# Fitting a helical minibinder to an acidic phosphatase surface

This site on a serine/threonine protein phosphatase from Actinomycetes mixes nonpolar side chains with aspartates and glutamates. That poses a chemical problem: burying nonpolar surface is favorable, but stripping water from nearby charges is costly.

Target sequence: MSAPPPEGLPDPEDVFDHLRREDGEHVGYIEMSADGRFIPYDRLWVRRSEAMELDEAEAVLDAIGLRLLAEDWLLEEDDLQTGEASWTRVRIREIHRDRVIVARAMEDLSATNIAKSVDLIGAIELPLPTTRLRSAS

Starting minibinder, 66 residues: SYEQYLRFLEKRARLAMEKGTEKSKERFEVMYQLALEDLEKEDIDPEVRREAIEEANRMRREVFGQ

Predicted starting complex, target first:
């Protein structure tokens, strides 16, 4: 049967995948509230706006699209020497409903040219939603 | 867009038929009314509009047992 939603996430029964019309790509999630308004979440489950009309929520997510996969992100890691947080530049490799897989940015690995399919060295899986990722821009 | 409303309506219809609760049927009805409103104002081929309305109505008949 349906499980209670994870803390901070909407009830799965009230959530719909939003597929971008032009290519069918899954670009985010839309929650319908009890009063018939809609809340857009991106693929990382970040709420992107207040409740709004469906067409507006669709437009918000279409504008974001899959740029998440094309952007650099900063991953919070602990520095073992100082114990302070450090931020490592990563790329998103895979996004699932409940987790995201990131790996170090390819430009740090470009000298090895042979490793495109193996750039998962040091890949890290994070549950979603996460506070350990920030936009690099 | 009406296509997204119809996708959402299909999910709501499936949930309403599986659960049969008043809440699930109410959620379906909200989505149904929103889909019809969108179909009335969207600039689409009248034949496409008619077919979409018929599909929405078919789902409604399934949900309410008619």
């Amino acid at each position: 049967m349906s499980a209670p939603p994870p803390e901070g996430l909407p009830d799965p029964e009230d959530v719909f995948d939003h597929l971008r019309r032009e290519d069918g790509e899954h670009v985010g999630y839309i929650e319908m509230s009890a009063d018939g308004r809609f809340i857009p979440y991106d693929r990382l489950w970040v709420r992107r706006s207040e409740a709004m009309e469906l067409d507006e929520a669709e437009a918000v997510l279409d504008a974001i699209g899959l740029r998440l996969l094309a952007e650099d992100w900063l991953l919070e890691e602990d520095d073992l020497q100082t114990g302070e947080a450090s931020w490592t530049r990563v790329r998103i490799r895979e996004i699932h409903r409940d987790r995201v897989i990131v790996a170090r940015a390819m430009e740090d690995l470009s000298a090895t040219n042979i490793a495109k399919s193996v750039d998962l060295i040091g890949a890290i899986e994070l549950p979603l939603p996460t506070t350990r990722l920030r936009s690099a821009s | 867009s009406y296509e997204q409303y119809l996708r959402f309506l299909e999910k709501r219809a499936r949930l309403a038929m599986e659960k049969g609760t008043e809440k699930s049927k109410e959620r379906f009805e909200v989505m149904y009314q929103l889909a019809l409103e969108d179909l009335e104002k969207e600039d689409i081929d009248p034949e496409v509009r008619r077919e979409a309305i018929e599909e929405a109505n078919r789902m409604r008949r399934e949900v309410f047992g008619q």

All structures and binding changes here came from a computer model's assessment of each interface, not from measurement. Each round altered the working design, meaning the best so far.

## Helix 1 and the target's backbone

Round 1 tried Y5→E + K11→L + K19→V. Binder Y5 had rested on target L54, K11 had touched target F16 and hydrogen-bonded to the V15 backbone, and K19 had paired with target E13. The set was predicted to impair binding. The variant could not be placed reliably, perhaps because it carried more negative charge toward an acidic surface.

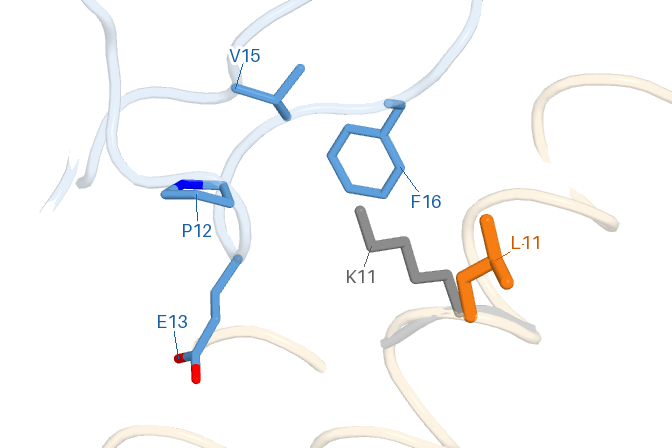
K11→L overlaid on the earlier pose, with the old side chain gray, the new one orange and target P12, E13, V15 and F16 blue. Each close-up shows one of several predicted models, with close polar atoms joined by dashes; the text follows the consensus of the predictions, so the two can differ.

Round 2 combined Q4→E + K11→L + R12→N. Besides K11, it replaced Q4, a hydrogen-bond partner of target H18, and R12, which contacted target E13, D14 and F16. Predicted affinity was lower, and the pose was uncertain. A glutamate near target E58 may have been repelled.

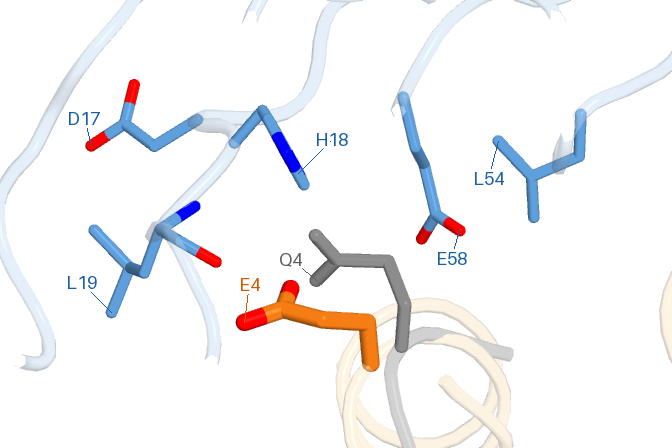
Q4→E overlaid on the earlier pose, near target H18 and E58.

## The nonpolar patch and its acidic rim

In round 3, Q4→L + R7→K + R27→F changed the partners of target H18, the D17 backbone and D14, respectively. The result was a predicted loss, without a dependable structure. Phenylalanine could not have kept the salt bridge to D14, which offered one explanation.

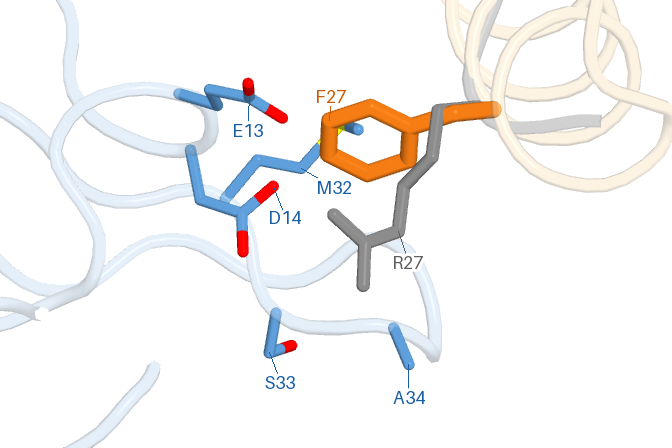
R27→F overlaid on the earlier pose, near target D14 and M32.

Round 4 made E3→K + R27→Y + M31→F. Binder E3 had paired with target R21 and binder R27 with target D14, while M31 lay against target F16, M32 and F38. This was expected to hurt. No clear pose emerged, though lysine facing R21 or crowding by the rings could have contributed.

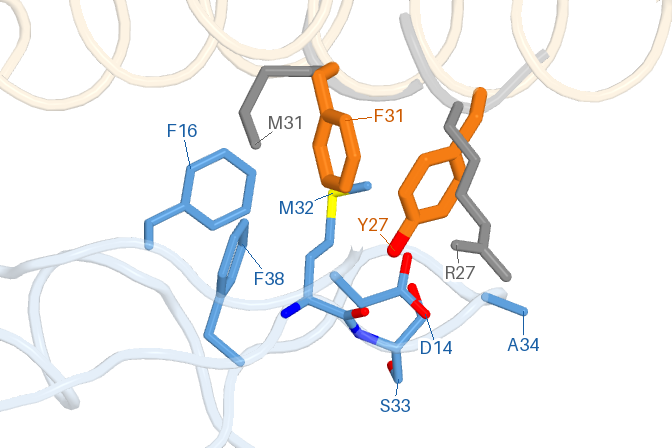
R27→Y + M31→F overlaid on the earlier pose, near target D14, M32 and F38.

Round 5, E3→K + F8→D + R27→K, altered the same salt bridges along with F8, which sat against target F16, I30 and L54. Binding was predicted to weaken. Placement was unreliable, but burying aspartate among nonpolar groups would probably have been costly.

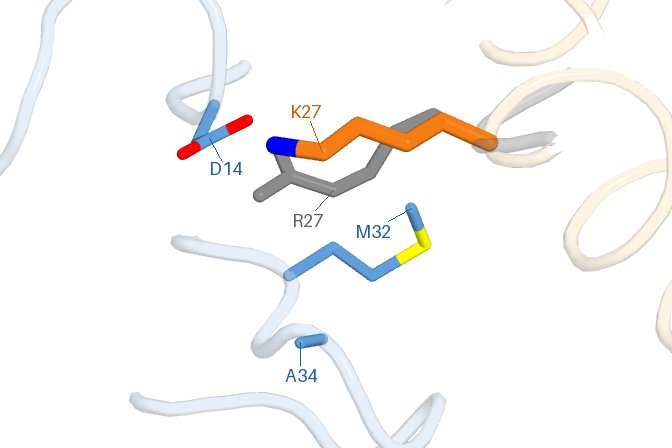
R27→K overlaid on the earlier pose, near target D14, M32 and A34.

Round 6 used Q4→N + F8→E + R27→D, at residues touching target H18, the F16 patch and D14. A predicted loss left the starting design in place. The geometry was unresolved; plausibly, acids suited neither the patch nor its acidic rim.

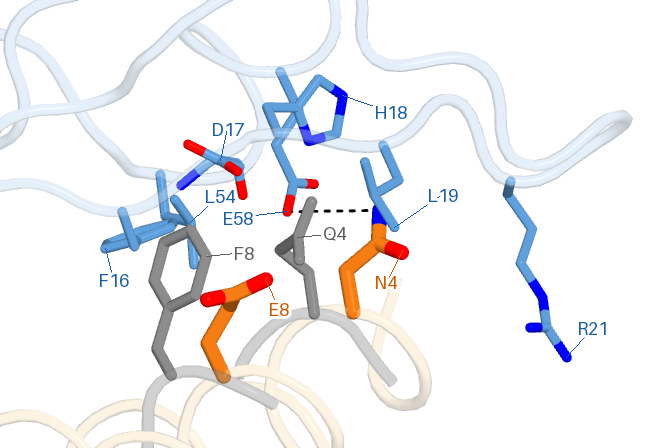
Q4→N + F8→E beside target F16, H18, L54 and E58.

Round 7 introduced R12→L + A13→K + K23→R. Binder R12 had engaged the target's E13 backbone, D14 and F16, whereas A13 and K23 had no lasting contacts. The predicted gain was large, and this became the working design. L12 kept contact with target F16, R23 formed salt bridges with target D11, E13 and D14, and K13 stayed free. Leucine on the ring and arginine among the acids probably divided the work better, although no substitution was tested alone.

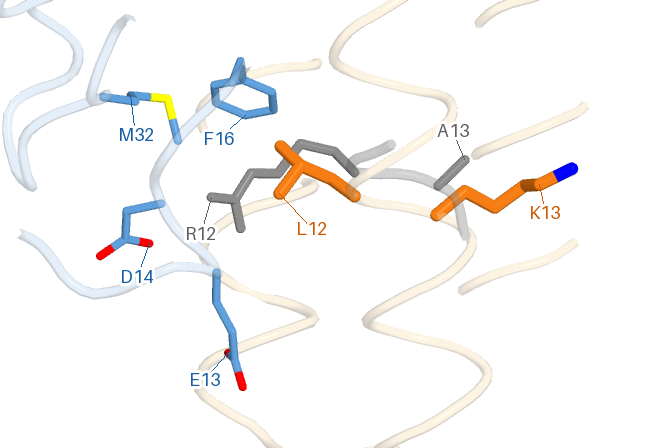
R12→L + A13→K with target E13, D14, F16 and M32.

Round 8 tested Q4→Y + F8→M + R23→T. Binder Q4 had hydrogen-bonded to target H18 and E58, F8 had touched target F16 and L54, and R23 had met the acidic loop. Predicted affinity was much lower, with no trustworthy pose. Short, neutral threonine could not have replaced the salt bridges, a likely part of the cost.

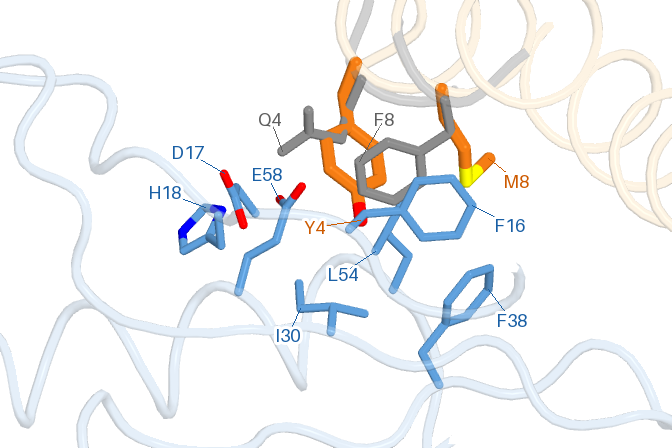
Q4→Y + F8→M overlaid on the earlier pose, near target F16, H18 and L54.

In round 9, F8→Y + V30→I + L34→I reshaped the packing. F8 had contacted target F16 and L54, V30 target M32, and L34 target G36 and F38. The set was predicted to improve binding and was carried forward. Y8 kept F16 and hydrogen-bonded to the target's D17 backbone, while binder I30 and I34 retained M32 and F38. Binder Q4 gained a bond to the target's L19 backbone. These additions may have outweighed losses such as the bridge from R23 to target D11.

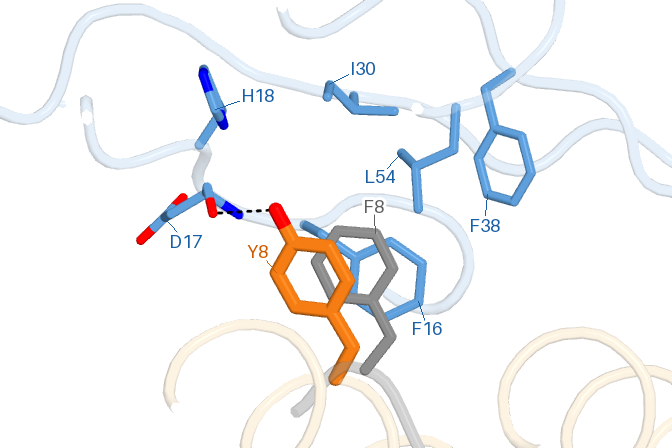
F8→Y among target F16, D17, I30 and L54.

## Contacts flanking the patch

Round 10 made Y5→R + L15→I + R27→Y. Y5 had contacted target L54 and E58, L15 target E13, and R27 target D14 and M32. A large predicted loss followed. The binder sat differently, with R5 paired to target E53, I15 on F16 and Y27 hydrogen-bonded to D14. The new contacts apparently did not compensate for the old arrangement.

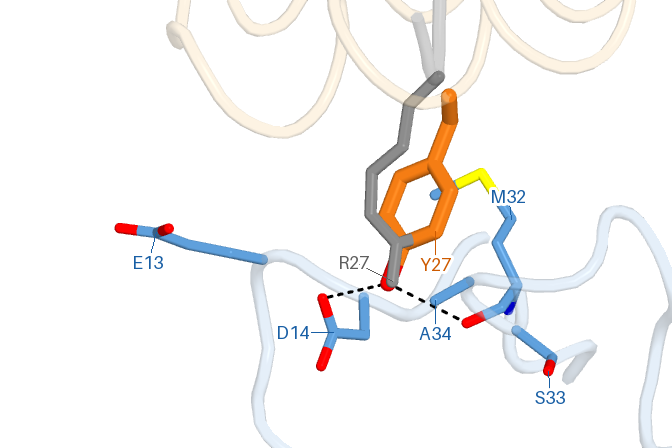
R27→Y beside target D14, M32 and S33.

Round 11 tried Q4→S + R7→H + K11→I. Q4 had engaged target H18 and L19, R7 had grazed L19, and K11 had bonded to the target backbone at P12 and V15. This was expected to hurt considerably. In a shifted pose, S4 bonded to target E58, H7 had no steady partner, and I11 touched only F16. Losing backbone hydrogen bonds was a plausible cause.

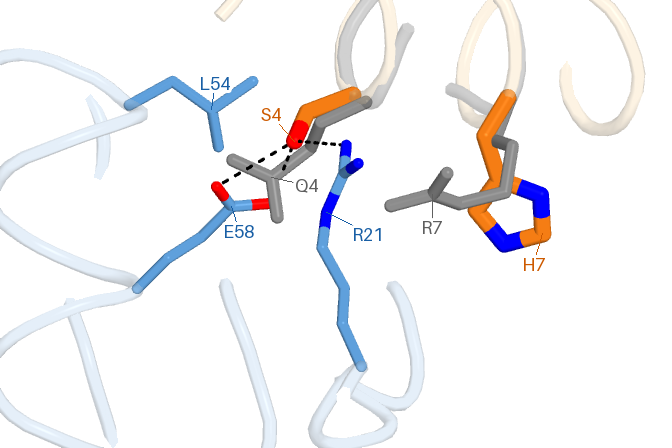
Q4→S + R7→H near target R21 and E58, with the old binder overlaid on the new pose.

Round 12, Q4→K + I30→K + M31→Q, replaced the binder's partners for target H18 and L19, M32, and L54, respectively. Predicted affinity fell sharply. The binder adopted another pose, where K4 only brushed target E53, Q31 skimmed G36 and K30 held nothing steadily. Polar side chains probably served the nonpolar surface poorly.

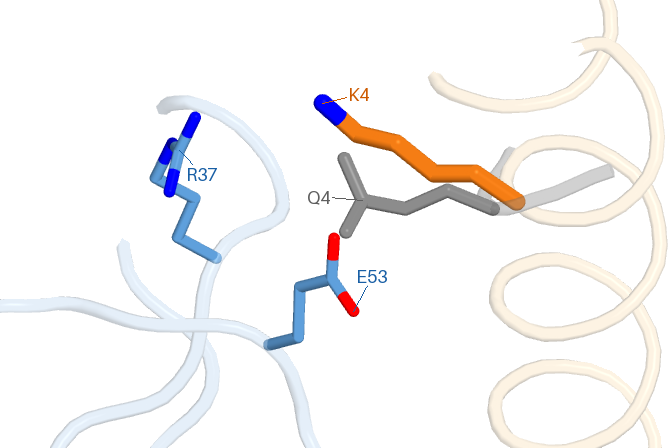
Q4→K near target R37 and E53, with the old binder overlaid on the new pose.

Round 13 brought R7→K + L15→M + I34→V. R7 had lightly touched target L19, while L15 lay on target E13 and I34 on F38. The combination was predicted to impair binding. M15 and V34 kept those partners, but K7 had none, and binder Q4 lost its bonds to target H18 and L19. Even conservative substitutions may thus have acted through contacts elsewhere.

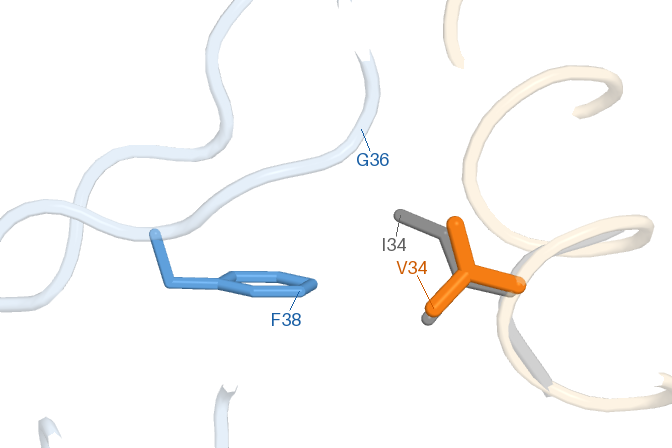
I34→V near target G36 and F38, with the old binder overlaid on the new pose.

## The charged perimeter

Round 14 tested L12→V + K19→E + E42→V. L12 had covered target F16, while K19 and E42 formed salt bridges with target E13 and R21. The predicted loss was large, and no reliable complex emerged. Removing both charge pairs while shortening the leucine could explain it.

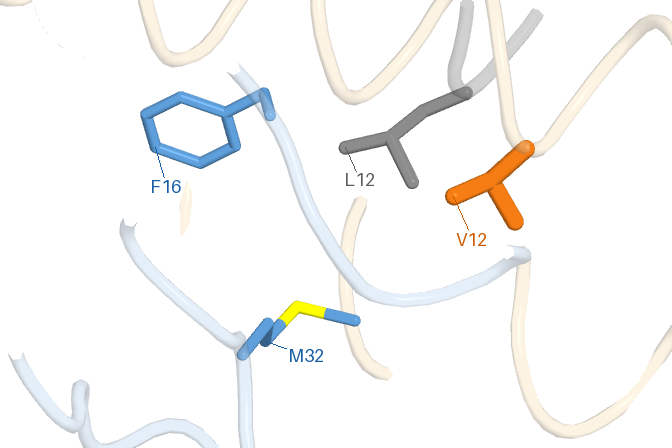
L12→V beside target F16 and M32.

In round 15, Q4→Y + L15→D + E42→R changed residues contacting target H18 and L19, E13, and R21, respectively. Binding was predicted to be much weaker. Y4 still reached H18 and L19, and R42 paired with target D55, but D15 lacked a partner and binder Y5 and Y8 lost hydrogen bonds. These mixed changes did not clearly explain the size of the loss.

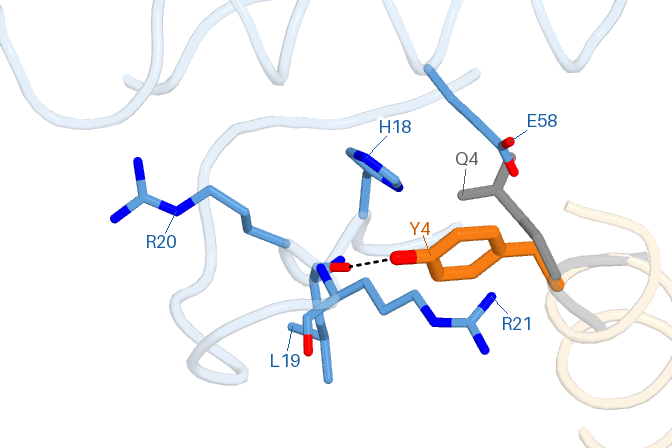
Q4→Y near target H18, L19 and R21, with the old binder overlaid on the new pose.

Round 16 combined Q4→K + K11→V + S24→L. Binder Q4 and K11 had both bonded to the target backbone, whereas S24 had no stable contact. Predicted affinity was far lower, and the pose was indeterminate. Valine's side chain cannot donate a hydrogen bond, which may have mattered.

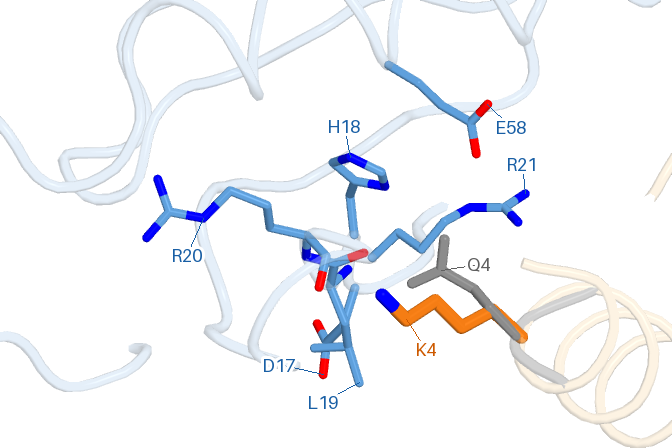
Q4→K overlaid on the earlier pose, near target H18, L19 and R21.

## Across both helices

Round 17 made L15→F + R27→E + I34→Q. L15 had touched target E13, R27 target D14 and M32, and I34 target F38. The set was expected to hurt badly. Without a credible pose, repulsion from D14 and poorer packing on F38 remained only possible reasons.

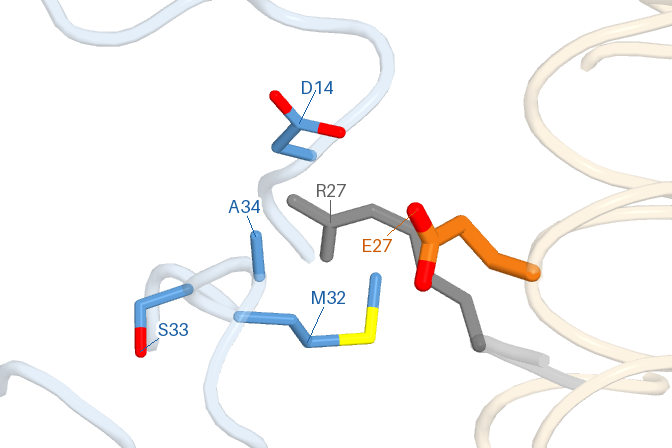
R27→E beside target D14, M32 and A34.

Round 18 tried R7→E + R23→V + R27→Q. In this working design, R7 and R23 only grazed target L19 and A34, while R27 paired with target D14. A large predicted loss resulted, with no settled placement. Removing these arginines probably reduced attraction to the acidic surface.

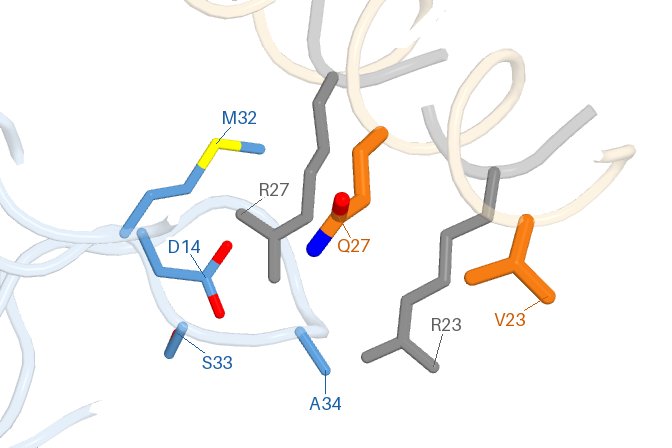
R27→Q + R23→V with target D14, M32 and A34.

Round 19 used Y8→F + L15→N + I34→L. Y8 had contacted target F16 and the D17 backbone, L15 target E13, and I34 target F38. Predicted affinity was higher, and the substitutions were kept. The pose shifted: F8 nestled against target F16, I30, F38 and L54, N15 met F16, and L34 covered G36 and F38. Binder K11 now bonded to the D17 backbone, while Q4 lost its bonds to H18 and L19. Fuller packing may have helped, though N15's share was not isolated.

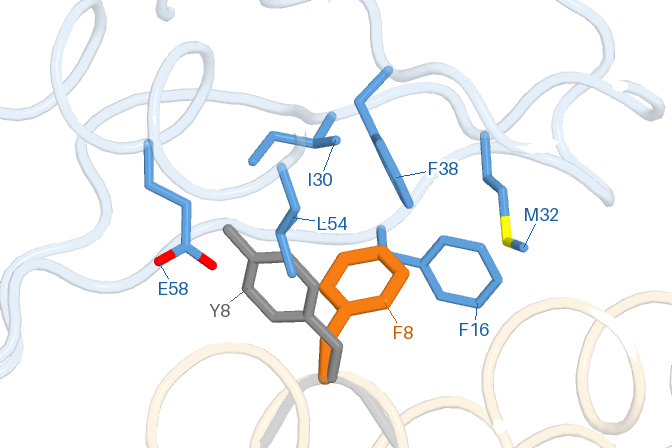
Y8→F among target F16, I30, F38 and L54, with the old binder overlaid on the new pose.

## The interface as a whole

Round 19 gave the best design, with a confidently modelled interface and a large predicted gain over the start. It carried R12→L + A13→K + L15→N + K23→R + V30→I, with positions 8 and 34 back at their original residues.

Final sequence: SYEQYLRFLEKLKRNAMEKGTERSKERFEIMYQLALEDLEKEDIDPEVRREAIEEANRMRREVFGQ

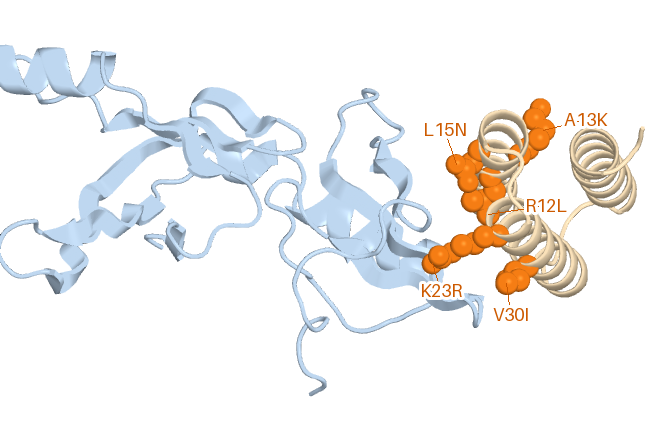
The final complex, with the target pale blue, the binder pale orange and side chains that differ from the start as orange spheres.

The predictions favored a nonpolar center: an aromatic ring at binder position 8 and leucine at 12 against target F16, with isoleucine, methionine and leucine at 30, 31 and 34 over target M32 and F38. Around it, they favored arginines at 23 and 27 facing the target's D11, E13 and D14 loop, lysine at 11 for backbone hydrogen bonding, glutamine at 4 as an adaptable polar partner, and tyrosine at 5 on target L54.

They disfavored sets that put charged or polar residues into the center, added acids near the acidic loop, or replaced binder Q4, K11 or R27. Because substitutions always came in groups, these preferences were inferences about each position. Positive charge was not favored everywhere, since the best design had traded arginine for leucine beside target F16 while keeping its arginines next to the acidic loop.